User: The target is a bromo domain-containing protein from Soboliphyme baturini.

Target sequence: MVVRPRTEFLLNVVDSLAKKDDLNVFAQPVLEQEVPGYHRIIKKPIDLAAMREKILNFECRSLVSLEQDFMLMISNCLKFNRKNPYYYKYGLRMKEEVGLFC

Starting binder: MSPAERAVKLINEAEPEDITAAAELIVETIKSPRELVEAGDAVIVALYDLFTASKDPKAKEIYKKNIFYINKYRNLAQVKVDEMEAAEKLNN

Modelled complex:
Amino acid sequence: MVVRPRTEFLLNVVDSLAKKDDLNVFAQPVLEQEVPGYHRIIKKPIDLAAMREKILNFECRSLVSLEQDFMLMISNCLKFNRKNPYYYKYGLRMKEEVGLFC
Amino acid sequence: MSPAERAVKLINEAEPEDITAAAELIVETIKSPRELVEAGDAVIVALYDLFTASKDPKAKEIYKKNIFYINKYRNLAQVKVDEMEAAEKLNN
């Protein structure tokens, strides 16, 4: 498989953010059986693995598009965890990390 | 001591191999949804502190796994708290 320079750049941005996600909260899709009620509240789920797939499939081709997915991911976390102090604070920390890369 | 303070003490005093049993005991024994939310929130902080302080990959994985475990049941308890509060508003 040939990895193009833009693809490699975008994957590196995702990987840099993934290193800050030390609990792997955003690493994989949220499963309804593990987090009951999630998909009733969150209508546009997105995670770091899905972002990698979009980059590899050329569905995400710019930093602007990637930043939009990061902000959606963070917004989902803040929305779902509005009454969960630890996870809300975790989402705010990750929002700050996105701001540093973008 | 409050249930939250007892739960945090149990977590902080446990060896890594006993953390899962401690987390399960906390979830099983605290029957009040409001108390379980409070204890769960405090325990998650305690487990994260242990996670960041540990240099043992096996212990770190145990702490992370049990953060998710406690959070699952803490969130289920929050749903019950929300239902109780909605019912209280209807009685006004």

All structures and binding effects here are model predictions, so experiments might show something different.

What does Phe68→Met + Asn71→Asp do to the binder?

Expert: It underperforms badly in silico, with no reliable bound arrangement. In the starting binder's fourth helix, Phe68 rests against target Val25, while Asn71 hydrogen-bonds to target Asn84 and touches Tyr87. Aspartate lacks asparagine's hydrogen-bond donor, which may matter, but either edit could be responsible.

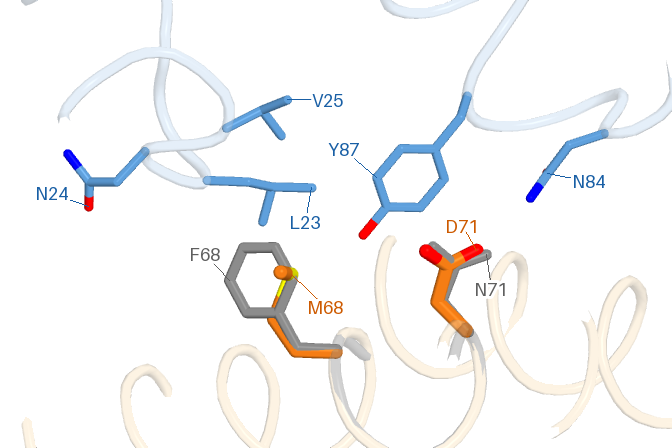
Phe68→Met + Asn71→Asp overlaid on the earlier pose near target Val25, Asn84 and Tyr87, with old side chains gray, new ones orange and target residues blue. Dashes in these pictures mark polar contacts in a single prediction; only those that persist from model to model count as bonds in the text.

User: What about Ile67→Asp + Asn71→Tyr?

Expert: This is predicted to be very damaging, and the binder's placement becomes uncertain. Its Ile67 normally lies against target Leu23 and Tyr87, where a charge would probably be costly to bury. Tyrosine may also be too bulky to replace Asn71 beside target Asn84.

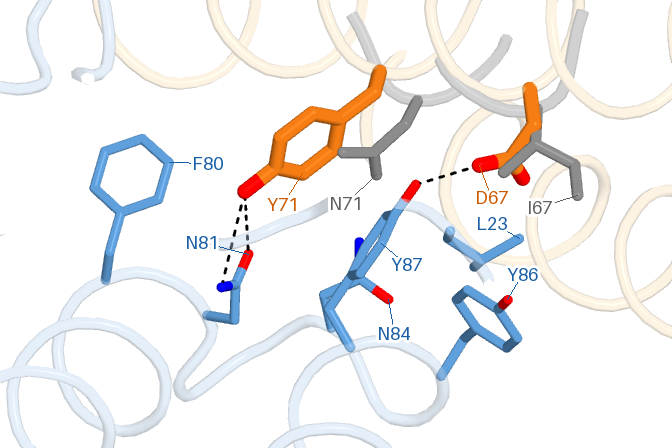
Ile67→Asp + Asn71→Tyr near target Leu23, Asn84 and Tyr87.

User: And Phe51→Tyr + Ile67→Glu?

Expert: The modelled interface deteriorates sharply, leaving no dependable pose. Phe51, on the binder's third helix, originally covers target Asp22 and Leu23. Both edits add polarity around that leucine, which plausibly prefers nonpolar neighbors.

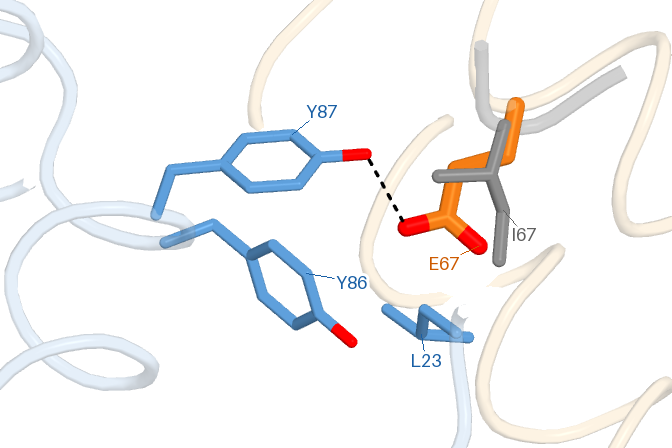
Ile67→Glu beside target Leu23, Tyr86 and Tyr87.

User: How does Lys64→Glu + Phe68→Leu fare?

Expert: It is expected to be a much weaker binder than the start. Binder Lys64 touches target Leu23 and hydrogen-bonds to Asn24, but glutamate only grazes them, perhaps repelled by nearby Asp22. Leu68 gives up target Val25 and merely brushes Tyr87. The binder also loses Phe51's contact with Asp22 and Ile67's with Leu23.

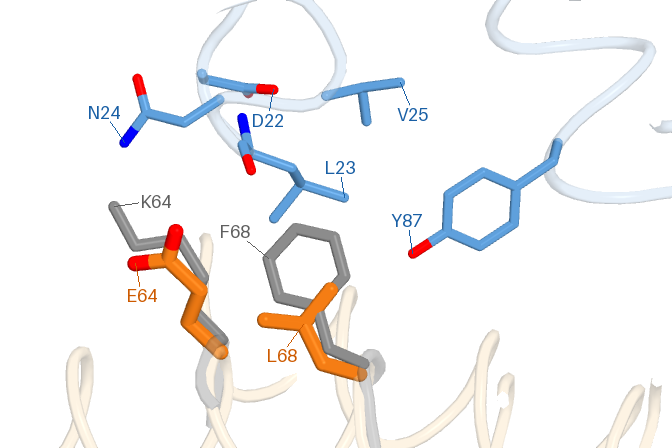
Lys64→Glu + Phe68→Leu near target Leu23, Asn24, Val25 and Tyr87.

User: What happens with Phe68→His + Val79→Gln?

Expert: The modelled interface improves, making this the best design so far, and both edits carry forward. Histidine keeps a ring but adds polar nitrogens, trading contact with target Val25 for hydrogen bonds to Tyr87 and the Leu23 backbone. Further along the fourth helix, Gln79 hydrogen-bonds to the backbone of target Pro36, where valine had no lasting contact.

Binder Ile44 also reaches target Tyr87, and binder Lys72 now touches Pro36 and bonds to the Gln33 backbone. Better pairing with the target's loops may explain the gain, though neither edit can be credited alone.

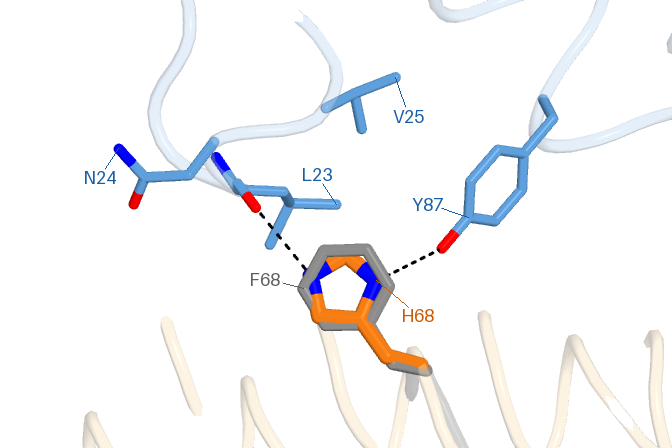
Phe68→His among target Leu23, Asn24, Val25 and Tyr87.

User: What does Phe51→Trp + Lys64→Met do from there?

Expert: It underperforms the best design so far in silico. The larger Trp51 keeps target Asp22 but loses Leu23. Met64 still touches Leu23 but, lacking lysine's amine, drops the hydrogen bond to target Asn24. Binder Val45 gains contact with target Tyr86, yet Ile67 and His68 lose Tyr87, and Lys72 loses Gln33, suggesting that the disturbance spreads.

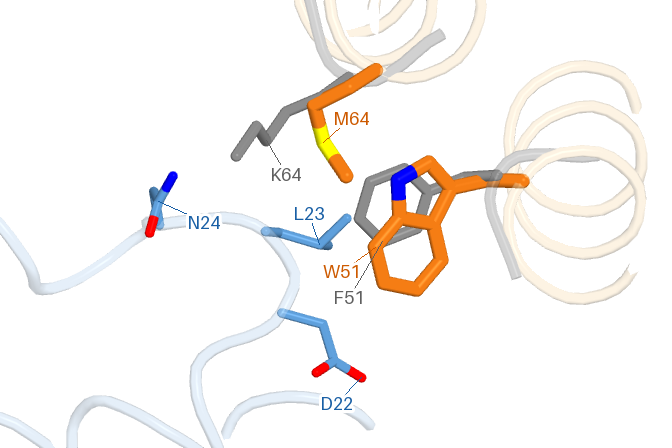
Phe51→Trp + Lys64→Met beside target Asp22, Leu23 and Asn24.

User: How about Lys58→Val + Asn91→His?

Expert: The pair is predicted to be tolerated, with essentially no change, and is not kept. Neither of these fourth-helix positions engages the target steadily, before or after.

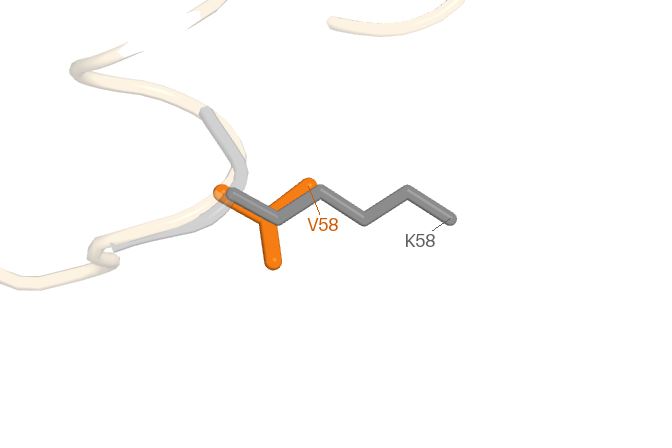
Lys58→Val, with no target residue close enough to draw.

User: And Leu25→Lys + Glu83→Ala?

Expert: This outperforms the best design so far in silico and replaces it. Binder positions 25, in the second helix, and 83, in the fourth, have no lasting target contact in either form, so contacts do not explain the gain. Both edits make the binder's net charge more positive, but any benefit from that is conjecture.

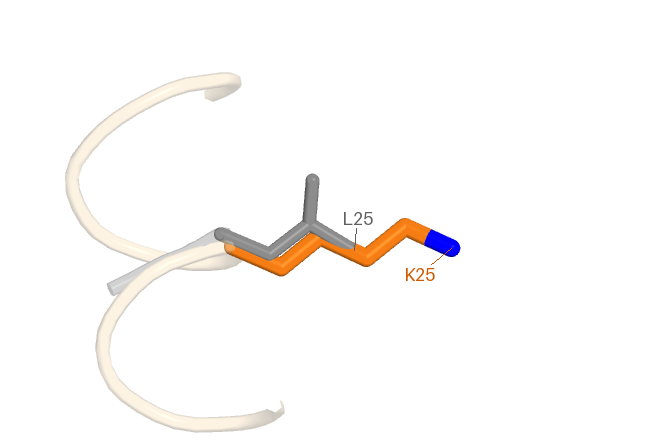
Leu25→Lys, with no target residue close enough to draw.

User: What comes of Ile67→Tyr + Arg74→Thr?

Expert: It is expected to hurt greatly, and no convincing complex emerges. Tyrosine may crowd the space Ile67 fills against target Leu23 and Tyr87. Threonine is probably too short to replace Arg74, which touches target Asn84 and hydrogen-bonds to the Lys83 backbone.

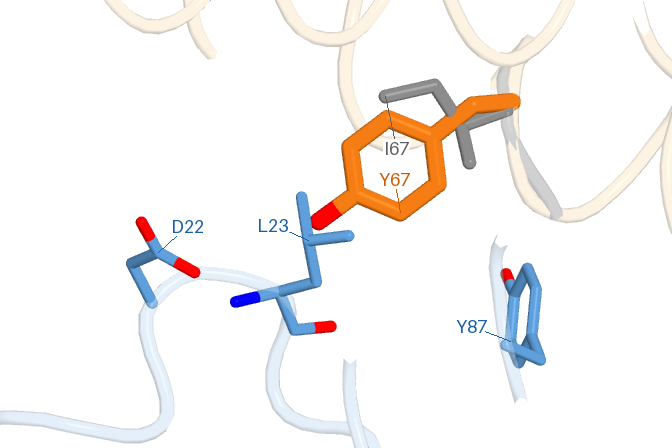
Ile67→Tyr overlaid on the earlier pose near target Asp22, Leu23 and Tyr87.

User: What about Asp41→Tyr + Asn71→Ser?

Expert: In silico it underperforms by a wide margin, without a trustworthy pose. Asp41, on the binder's third helix, sits against target Pro85, where a large ring might not fit. Serine may be too small to reach target Asn84 and Tyr87 as Asn71 does.

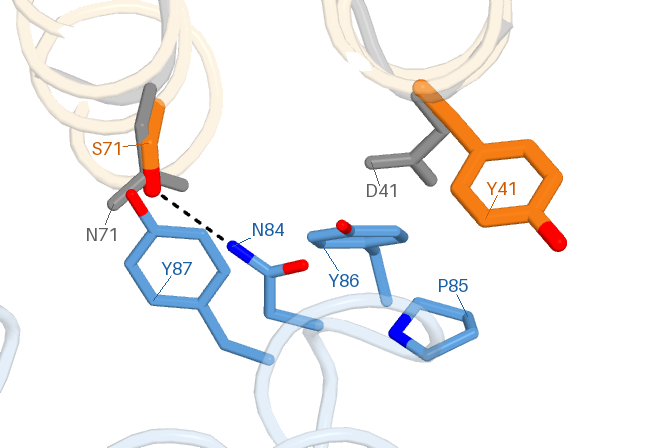
Asp41→Tyr + Asn71→Ser near target Asn84, Pro85, Tyr86 and Tyr87.

User: How does Pro3→Ala + Tyr48→Val turn out?

Expert: It is predicted to be advantageous and becomes the best design so far. Tyr48, on the binder's third helix, hydrogen-bonds to target Asp22 and touches Asp22, Leu23 and Tyr86. Valine keeps only Tyr86, so the other contacts appear dispensable. Position 3, in the first helix, has no steady target contact either way. The gain could reflect less crowding at 48 or alanine's helix preference, but the contacts do not settle it.

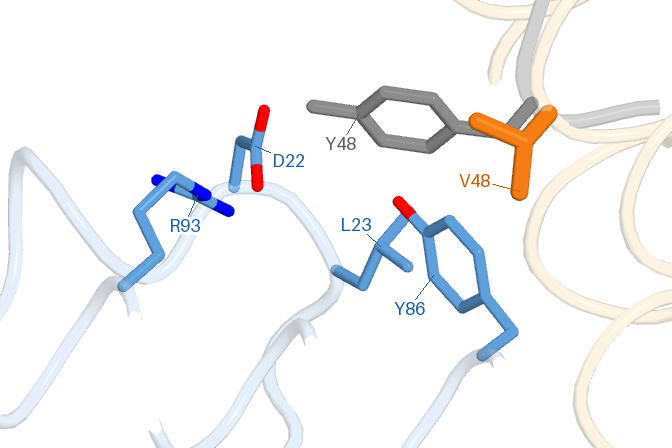
Tyr48→Val near target Asp22, Leu23 and Tyr86.

User: And Lys64→Arg + Asn71→Asp?

Expert: A far weaker binder is expected, with no well-defined placement. Arginine keeps the positive charge, but its broader tip may not suit target Leu23 and Asn24. Asp71 again alters the partner of target Asn84, making it a suspect, though it never appears alone.

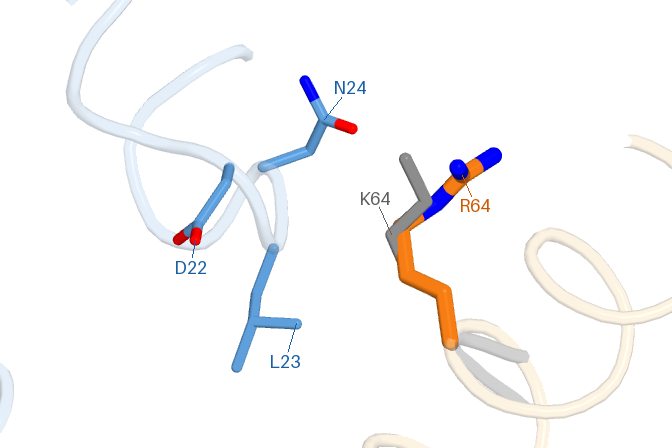
Lys64→Arg overlaid on the earlier pose beside target Asp22, Leu23 and Asn24.

User: What is the effect of His68→Lys + Asp82→Gln?

Expert: The modelled interface deteriorates severely. Lys68 forms a salt bridge with target Glu34 but abandons histidine's hydrogen bonds to Leu23 and Tyr87. Neutral Gln82 hardly reaches target Lys83, with which Asp82 forms a salt bridge. Binder Ile44, Phe51 and Lys72 also lose their links to target Tyr87, Asp22 and Gln33, respectively. The new charge pair apparently cannot compensate.

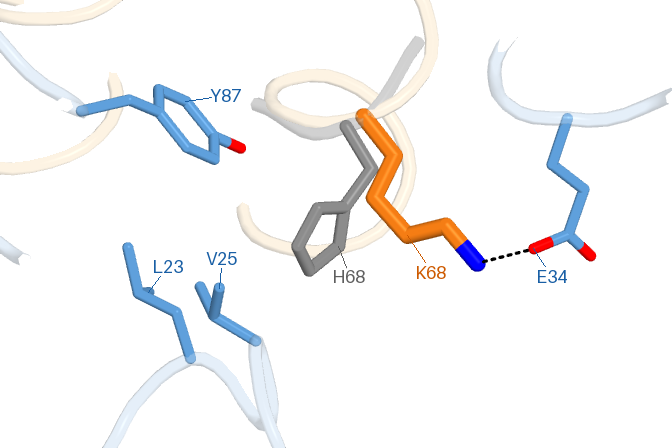
His68→Lys near target Leu23, Glu34 and Tyr87.

User: What about Lys72→Arg + Asn75→Arg?

Expert: These edits are expected to hurt considerably. Arg72 keeps neither of lysine's contacts, with target Gln33 and Pro36. Arg75 lies against target Val35 and Phe80 instead of hydrogen-bonding to Asn84, and binder Leu76 loses Pro36. Bulkier side chains seem to disrupt the fit along this stretch of helix.

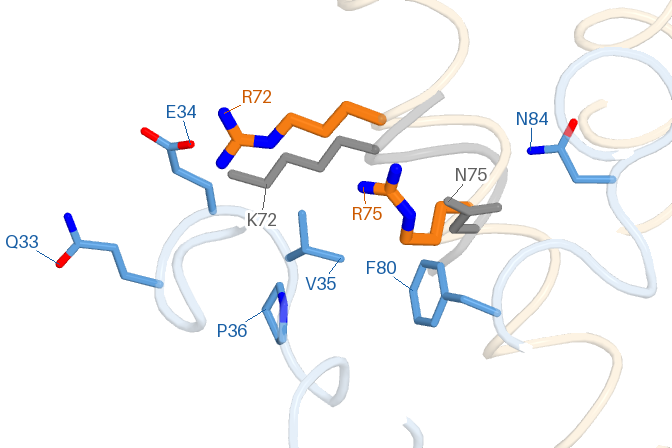
Lys72→Arg + Asn75→Arg near target Gln33, Val35, Pro36, Phe80 and Asn84.

User: How does Asp41→Glu + Ile67→Tyr do?

Expert: It is predicted to be highly damaging, and the binder adopts a different pose. Glu41 touches target Phe9 rather than Pro85. Tyr67 leaves target Leu23 and Tyr87 for Leu63, Leu100 and Phe101, and hydrogen-bonds to the target's Glu67. The move suggests that the original site accommodates this pair poorly.

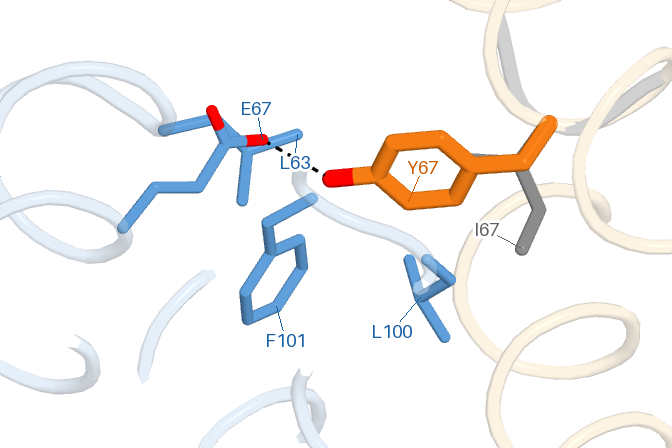
Ile67→Tyr, with the old binder overlaid on the new pose, near target Leu63, Glu67, Leu100 and Phe101.

User: And Asn71→Ser + Gln78→Trp?

Expert: This underperforms heavily in silico, yielding no credible docking. Serine again shortens the side chain facing target Asn84 and Tyr87, while tryptophan puts a rigid ring where flexible Gln78 meets target Lys83. Either could be at fault.

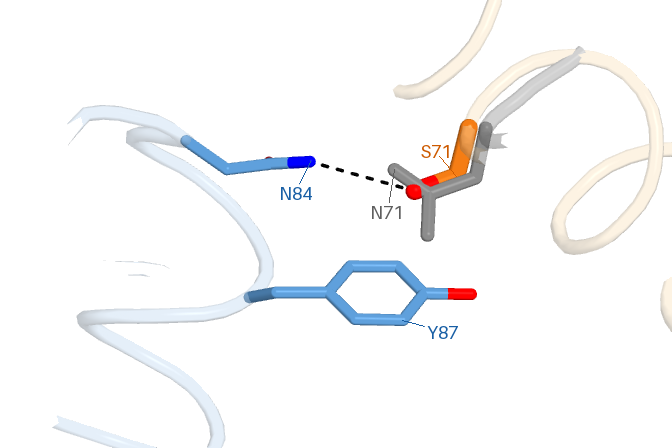
Asn71→Ser beside target Asn84 and Tyr87.

User: What does Val48→Tyr + Leu76→Lys do?

Expert: It is expected to be a weaker binder than the best design so far. Tyr48 regains its contacts with target Asp22 and Leu23, including the hydrogen bond. However, Lys76 loses leucine's hold on target Pro36, binder Lys72 lets go of Gln33 and Pro36, and Gln79 loses its backbone bond. That points toward a nonpolar residue at 76, although the tyrosine may share the blame.

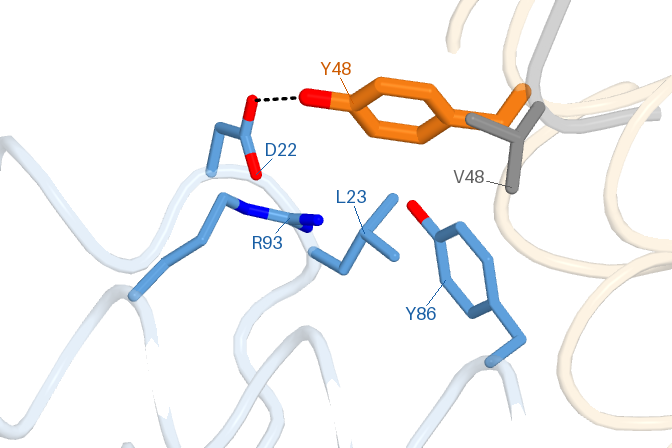
Val48→Tyr near target Asp22, Leu23 and Tyr86.

User: Which design is best overall?

Expert: The one carrying Pro3→Ala + Leu25→Lys + Tyr48→Val + Phe68→His + Val79→Gln + Glu83→Ala. It far outperforms the start in silico, with a confidently modelled interface.

Final binder: MSAAERAVKLINEAEPEDITAAAEKIVETIKSPRELVEAGDAVIVALVDLFTASKDPKAKEIYKKNIHYINKYRNLAQQKVDAMEAAEKLNN

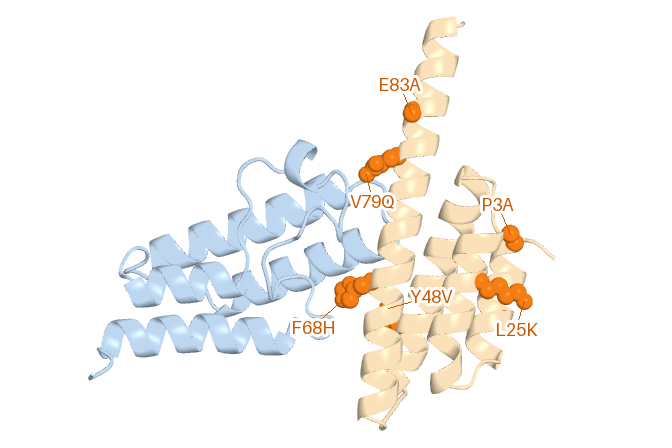
The final complex, with the target pale blue, the binder pale orange and side chains that differ from the start as orange spheres.

User: What does this target want from a binder?

Expert: The predictions favor nonpolar cover for target Leu23, Tyr86 and Tyr87, supplied by binder Ile44, Val48, Phe51 and Ile67, with Leu76 against target Pro36.

Around these, they favor polar side chains of the appropriate reach. Binder Lys64 bonds to target Asn24, His68 to Tyr87 and the Leu23 backbone, and Asn71 and Asn75 to Asn84. Binder Lys72, Arg74 and Gln79 bond to the target backbone at Gln33, Lys83 and Pro36, respectively, while acidic Asp82 pairs with Lys83.

They disfavor acidic or bulky residues at binder position 67, replacing Lys64 or Asn71, lysine at 68 or 76, and arginines at 72 and 75. Because every edit comes paired with another, these preferences remain inferences for any single position.